The binder covered a surface of β-strands and loops on an AA1-like domain-containing protein from Lasiodiplodia, where aromatic side chains lay among polar ones.

Target sequence: MHTTSFLTFFGLAVGTLAAPAPQIPADQASDNILPMEVYNLWWTTKNAIHFFVMDRNTNTTATCEAADVQAQQRYDCDTNARFFFNDDNSVLDIEWTWGKDITGSGTVETPLEIWTCVNATAQFEAGCLAGPLDVPFKIVS

Starting binder, 69 residues: RNYSREFLQALDLLLYLLKQIKKKYSSKEERKKALEEVLEAFSDFLKKQLSEEDIEELFERVREIFESQ

This is the structural model for those sequences.
């Protein structure tokens, strides 16, 4: 699973938006955090990645992407979330921050059998897609 | 209309792809050709989540959105 797509990472929402971060409702206990959902996980032959993370707790969706994903490298999504893959790209780690100081995290396995591969087009390089995946989540700070 | 979660997620994917096509191509003719090629290329993934009837409706909605721009 490698290689660059024609996606641009300049002008990501993190750098262009001043929207307030969503808050966890005050009546949710930390052990009552709903799983996050990763969907449309798209990994190209030039090692570009794109996916969505939906926070079921606040009904908020982040768009996550990177042009050339490196194992163990953290990447910021357009809002709230960060992600990385482990050494062999078999586990996706998601971190989500609500407001300034509440952070949760979770992991999900990405084994080879979940992927459906798509041939290259004139516009997009070849790649594979997976999801939706549930990401069990817990507060870590 | 009450669209399923799977339908709305598929729409998210296709709208993202449309954005990328529009960034790459400026002519409507090139954009339309690119759209149809992408719809065909991604259909195997979408068939794992949606019925053929839902895929037909999804593609028609995407074409309508694309042509309105």
């Amino acid at each position: 699973m490698h290689t660059t797509s024609f996606l641009t990472f300049f002008g990501l929402a993190v750098g262009t938006l001043a929207a307030p971060a969503p808050q966890i409702p005050a009546d949710q206990a930390s052990d009552n955090i709903l799983p996050m959902e990763v969907y449309n996980l798209w990994w190209t032959t030039k090692n570009a990645i794109h996916f969505f993370v939906m926070d079921r707790n606040t009904n908020t969706t982040a768009t996550c992407e990177a042009a050339d994903v490196q194992a163990q490298q953290r990447y910021d999504c357009d809002t709230n979330a960060r992600f990385f893959f482990n050494d062999d790209n078999s586990v996706l780690d998601i971190e989500w921050t609500w407001g300034k100081d509440i952070t949760g995290s979770g992991t999900v396995e990405t084994p080879l059998e979940i992927w459906t591969c798509v041939n290259a087009t004139a516009q997009f390089e070849a790649g594979c897609l997976a999801g939706p995946l549930d990401v069990p989540f817990k507060i870590v700070s | 209309r009450n669209y399923s979660r799977e339908f709305l997620q598929a729409l998210d994917l296709l709208l993202y792809l449309l954005k990328q096509i529009k960034k790459k191509y400026s002519s409507k003719e090139e954009r339309k050709k690119a759209l149809e090629e992408v719809l065909e290329a991604f259909s195997d993934f979408l068939k794992k989540q949606l019925s053929e009837e839902d895929i037909e409706e999804l593609f028609e909605r995407v074409r309508e959105i694309f042509e309105s721009q």

Helix 1 of this minibinder ran from the target's Glu37 and Tyr39, past Trp42, to the loop bearing Gln123 and Phe124. Helix 2 lay over that loop and the target's Thr116, Val118 and Leu129. Binding was never measured; every structure and outcome here is a model's prediction.

## Step 1

Changing the binder's aspartate 44 to glutamate was a predicted regression from the starting design, which remained the current lead. Asp44, in helix 2, had grazed the target's Thr116; the longer glutamate found no steady partner. Hydrogen bonds were gained and lost around the target's loop, leaving no clear cause.

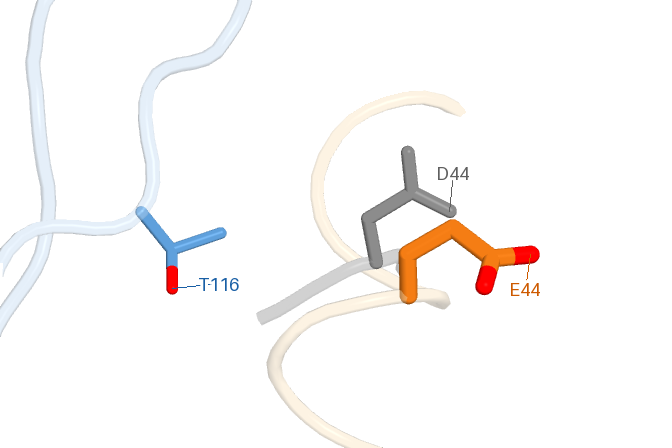
Aspartate 44 to glutamate beside the target's Thr116, with the old side chain gray, the new orange and target residues blue. In every panel, a dashed line is a polar contact in that particular model; the text goes by what most predictions agree on, which may be fewer bonds.

## Step 2

Given glutamate 6 to proline, the binder was predicted to bind better and became the current lead. Neither residue made steady target contact, but neighboring Arg5 gained packing against the target's Met54 and left the like-charged Arg56. Proline often suits the start of a helix and may have repositioned this end of helix 1.

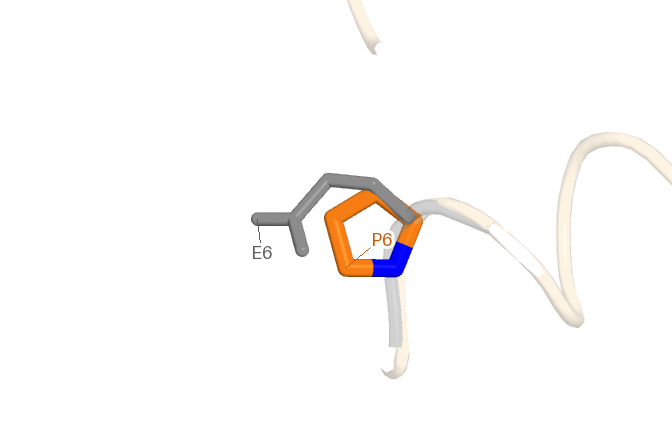
Glutamate 6 to proline, with no target residue near enough to draw.

## Step 3

With leucine 17 to phenylalanine, tyrosine 25 to phenylalanine and phenylalanine 45 to isoleucine, the modelled hold tightened, and all were carried forward. In helix 1, Phe17 kept packing on the target's Trp42 but lost Phe124. Phe25, in the following loop, settled against Gln123, previously just grazed. In helix 2, Ile45 retained the target's Thr116 and Leu129 but lost Ala130. Nonpolar fit may have improved, though no substitution was tested alone.

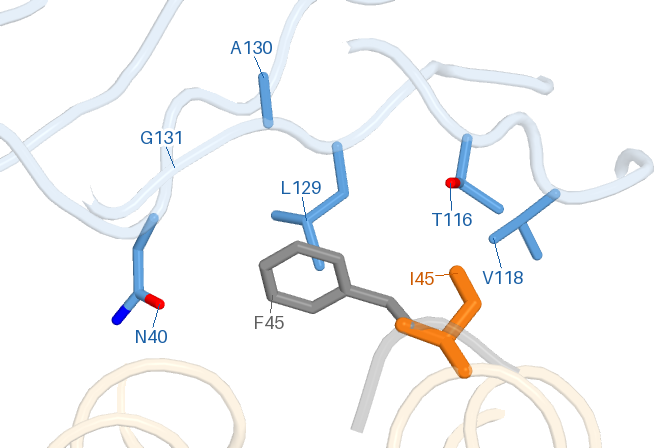
Phenylalanine 45 to isoleucine near the target's Thr116, Val118 and Leu129.

## Step 4

The binder bearing glutamine 9 to arginine, glutamine 20 to arginine, alanine 34 to valine and glutamate 37 to serine was predicted to perform like the current lead, which stayed. The helix 1 arginines formed salt bridges with the target's Glu37 and Glu125, respectively. Val34 shifted from the target's Gln123 to Phe124, and Ser37 lost packing on Thr121. Exposed salt bridges compete with water, perhaps limiting their value.

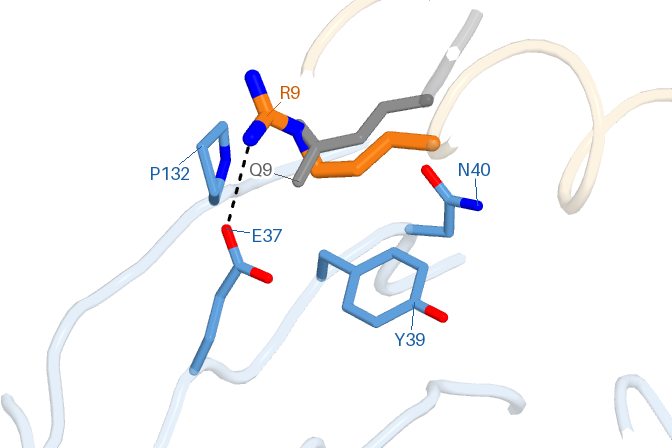
Glutamine 9 to arginine near the target's Glu37, Tyr39 and Pro132.

## Step 5

When aspartate 12 to lysine, tyrosine 16 to asparagine and phenylalanine 17 to tyrosine were made, predicted recognition deteriorated sharply. The original helix 1 residues had engaged the target's Tyr39 and Phe52, His50, and Trp42, respectively. The variant could not be placed reliably, so blame could not be divided among the reversed charge, lost ring and added hydroxyl.

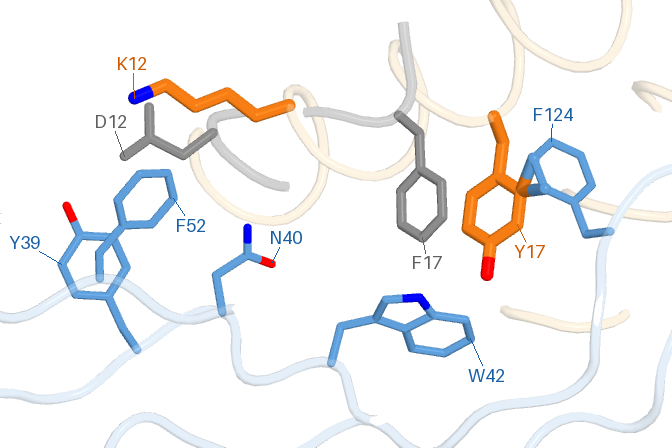
Aspartate 12 to lysine and phenylalanine 17 to tyrosine, with the target's Tyr39, Trp42 and Phe52.

## Step 6

Glutamine 9 to histidine, lysine 24 to tryptophan and phenylalanine 42 to valine marked a large predicted regression. His9 preserved glutamine's contacts, while Trp24 traded a hydrogen bond to the target's Gln123 backbone for packing on Phe124. Phe42, in helix 2, had rested on the target's Trp42 and Val118; valine only brushed Leu129, plausibly underfilling that site.

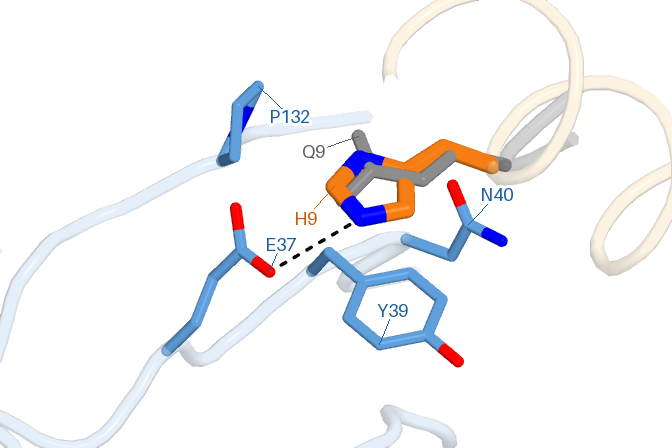
Glutamine 9 to histidine near the target's Glu37, Tyr39 and Asn40.

## Step 7

Given arginine 61 to lysine, the binder was expected to bind no differently, and the current lead stayed. This helix 3 position kept its positive charge and had no steady target contact either way.

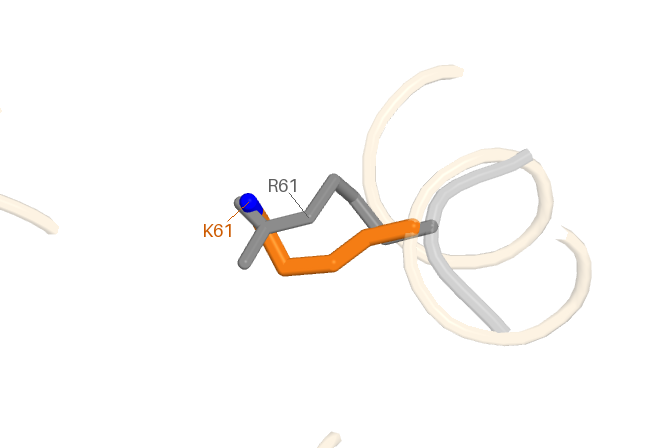
Arginine 61 to lysine, with no target residue close enough to show.

## Step 8

With leucine 13 to tyrosine, phenylalanine 25 to serine and alanine 34 to threonine, the modelled hold loosened greatly. Tyr13, in helix 1, added the target's Trp42 to leucine's partners, Asn40 and Leu129. Ser25 lost the target's Gln123, and Thr34 gained Phe124. The whole binder shifted, perhaps to accommodate tyrosine's bulk.

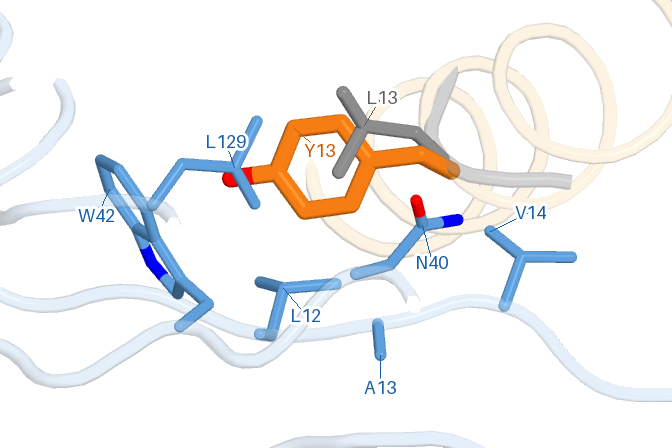
Leucine 13 to tyrosine near the target's Asn40, Trp42 and Leu129.

## Step 9

The binder bearing arginine 5 to phenylalanine, glutamine 20 to leucine and lysine 48 to proline fell far below the current lead in prediction. Phe5 replaced a salt bridge to the target's Glu37 with mere packing, while Leu20 kept contact with Phe124. Pro48 lost a hydrogen bond to the target's Thr116 and may have distorted helix 2.

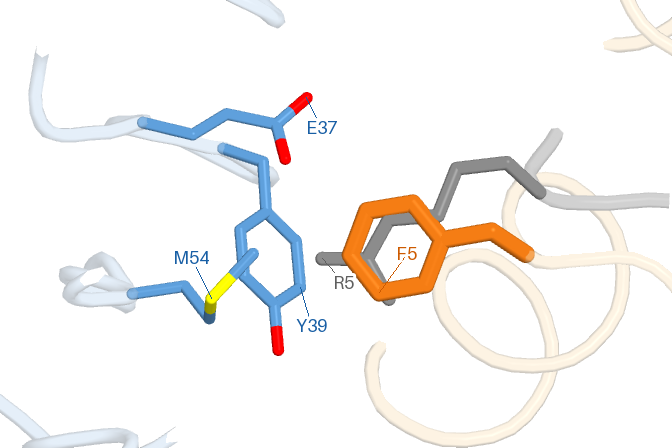
Arginine 5 to phenylalanine near the target's Glu37, Tyr39 and Met54.

## Step 10

When the binder received glutamate 37 to aspartate, phenylalanine 42 to glutamate and isoleucine 45 to leucine, predicted recognition deteriorated severely. Asp37 still touched the target's Thr121, but Glu42 lost Trp42 and Leu45 lost Leu129. A carboxylate probably suited this hydrophobic patch poorly.

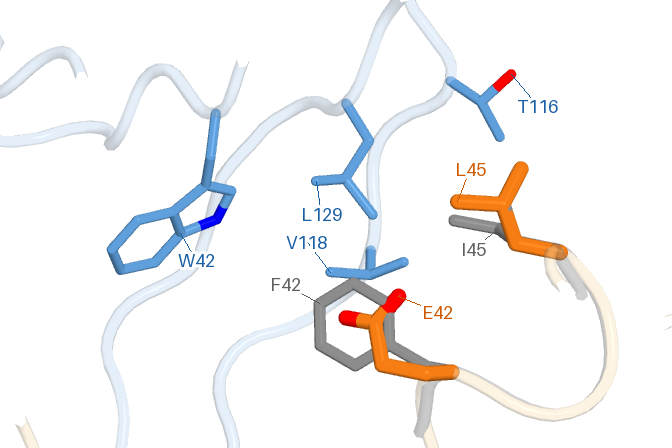
Phenylalanine 42 to glutamate and isoleucine 45 to leucine, with the target's Trp42, Val118 and Leu129.

## Step 11

Lysine 33 to glutamate, alanine 41 to methionine, lysine 48 to serine and glutamine 49 to lysine, all in helix 2, gave a predicted improvement and were carried forward. Ala41 had scarcely reached the target's Val118 and Thr121; methionine packed against both, plus Trp42 and Phe124. Lys49 hydrogen-bonded to the target's Gly131 backbone, Ser48 lost the bond to Thr116, and position 33 remained free. Methionine's flexible, nonpolar chain plausibly filled a gap, though its contribution was not isolated.

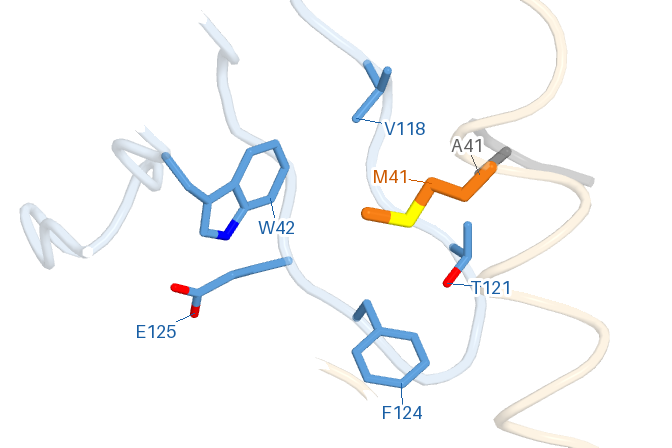
Alanine 41 to methionine among the target's Trp42, Val118, Thr121 and Phe124.

## Step 12

Given arginine 5 to lysine, the binder was expected to bind about as well, and the current lead stayed. Lysine preserved the salt bridge to the target's Glu37, although it lay near Arg56. Either positive side chain apparently served.

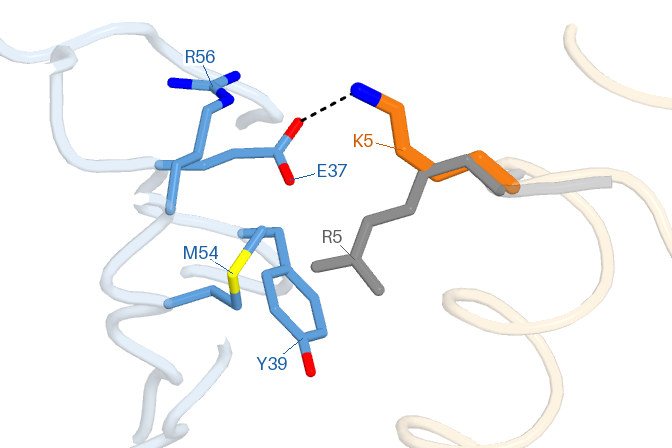
Arginine 5 to lysine near the target's Glu37 and Arg56.

## Step 13

With the binder's glutamate 37 to alanine, the modelled hold stayed about level, and glutamate was retained. Alanine gave up hydrogen bonds to the target's Thr121 and Gln123 backbone, suggesting that they contributed little.

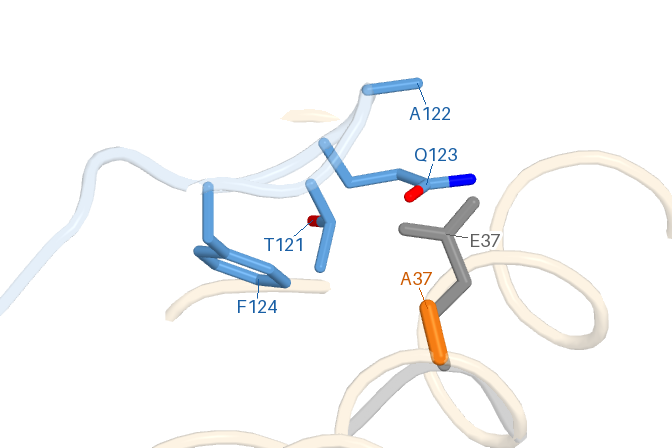
Glutamate 37 to alanine beside the target's Thr121 and Gln123.

## Step 14

The binder bearing tyrosine 16 to asparagine, phenylalanine 17 to isoleucine and phenylalanine 42 to tyrosine was predicted to fare far worse than the current lead. Tyr16 had met the target's His50, and both phenylalanines had packed on Trp42. No trustworthy arrangement emerged, so lost aromatic packing was only a possible cause.

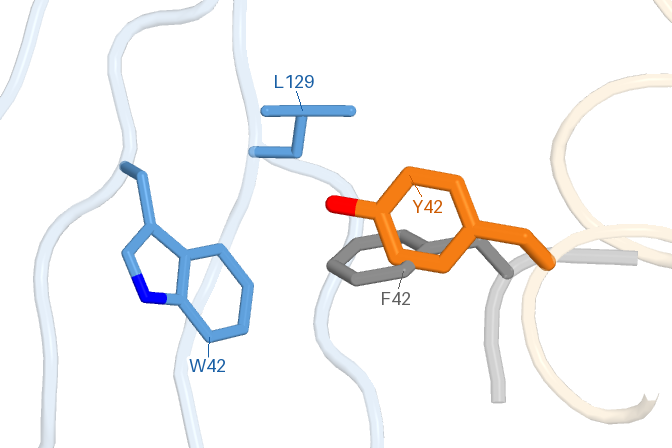
Phenylalanine 42 to tyrosine, laid onto the earlier design's pose, with the target's Trp42 and Leu129.

## Step 15

When the binder received aspartate 12 to glutamate, phenylalanine 25 to isoleucine, glutamate 37 to valine and phenylalanine 42 to tyrosine, predicted recognition deteriorated sharply. Glu12 kept aspartate's contacts, Ile25 only skimmed the target's Gln123, and Val37 lost glutamate's hydrogen bonds. Tyr42 moved from the target's Trp42 toward Val118, perhaps because its hydroxyl fitted poorly.

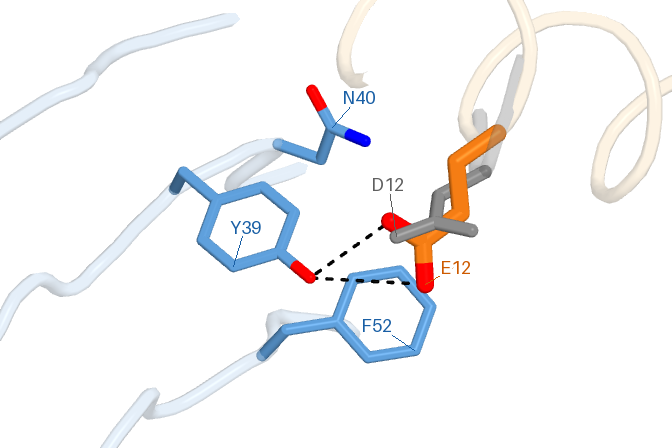
Aspartate 12 to glutamate near the target's Tyr39 and Phe52.

## Step 16

Glutamine 9 to methionine, lysine 24 to glutamine and phenylalanine 42 to isoleucine marked a large predicted regression. Met9 lost the hydrogen bond to the target's Glu37, and Gln24 the one to Gln123. Ile42 lost the target's Trp42 and only grazed Leu129, suggesting that hydrophobicity alone could not replace the ring.

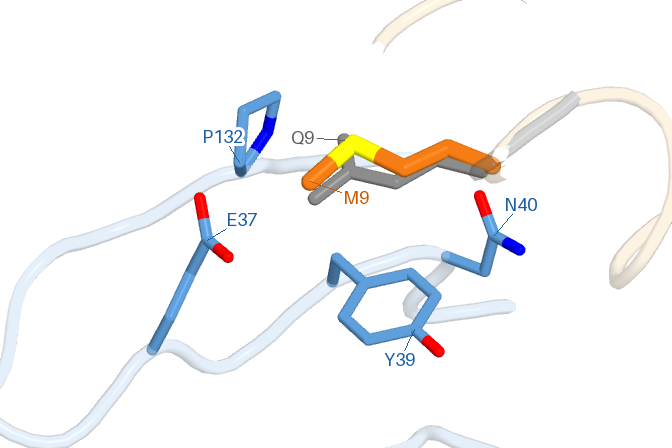
Glutamine 9 to methionine near the target's Glu37, Tyr39 and Pro132.

## Step 17

Given tyrosine 16 to arginine, phenylalanine 17 to isoleucine and isoleucine 45 to leucine, the binder was expected to bind far worse. The originals had packed on the target's His50, Trp42 and Phe124, and Thr116 and Leu129, respectively. Like both earlier variants altering positions 16 and 17 together, it could not be placed with confidence, suggesting that at least one helped seat helix 1.

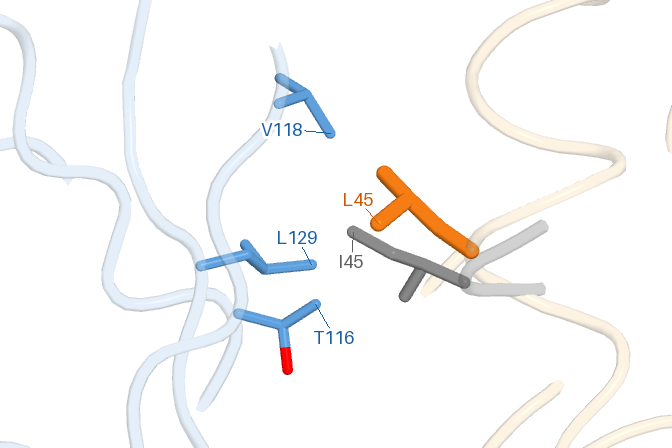
Isoleucine 45 to leucine, laid onto the earlier design's pose, with the target's Thr116, Val118 and Leu129.

The best design came from step 11 and included the substitutions of steps 2 and 3. It was predicted to bind far better than the start, with a confidently modelled interface.

Final binder: RNYSRPFLQALDLLLYFLKQIKKKFSSKEERKEALEEVLEMFSDILKSKLSEEDIEELFERVREIFESQ

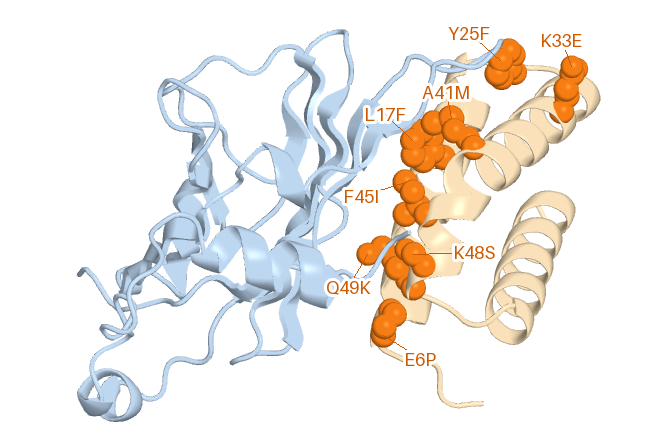
The final complex, target pale blue and binder pale orange, with side chains differing from the start as orange spheres.

The predictions favored nonpolar coverage of the target's Trp42, Val118, Phe124 and Leu129, supplied by the binder's Leu13, Phe17, Ile21, Val38, Met41, Phe42 and Ile45. Around this core they favored Tyr16 against the target's His50, Phe25 against Gln123, Asp12 hydrogen-bonded to Tyr39, and a positive residue at binder position 5 with a hydrogen-bond donor at 9, both facing the target's Glu37. Proline suited binder position 6, while positions 37 and 61 tolerated change.

They disfavored lengthening the binder's Asp44 to glutamate, replacing Phe42 with a smaller, charged or hydroxyl-bearing residue, and altering Tyr16 and Phe17 together. Most of these preferences came from grouped substitutions, so individual contributions remained inferred.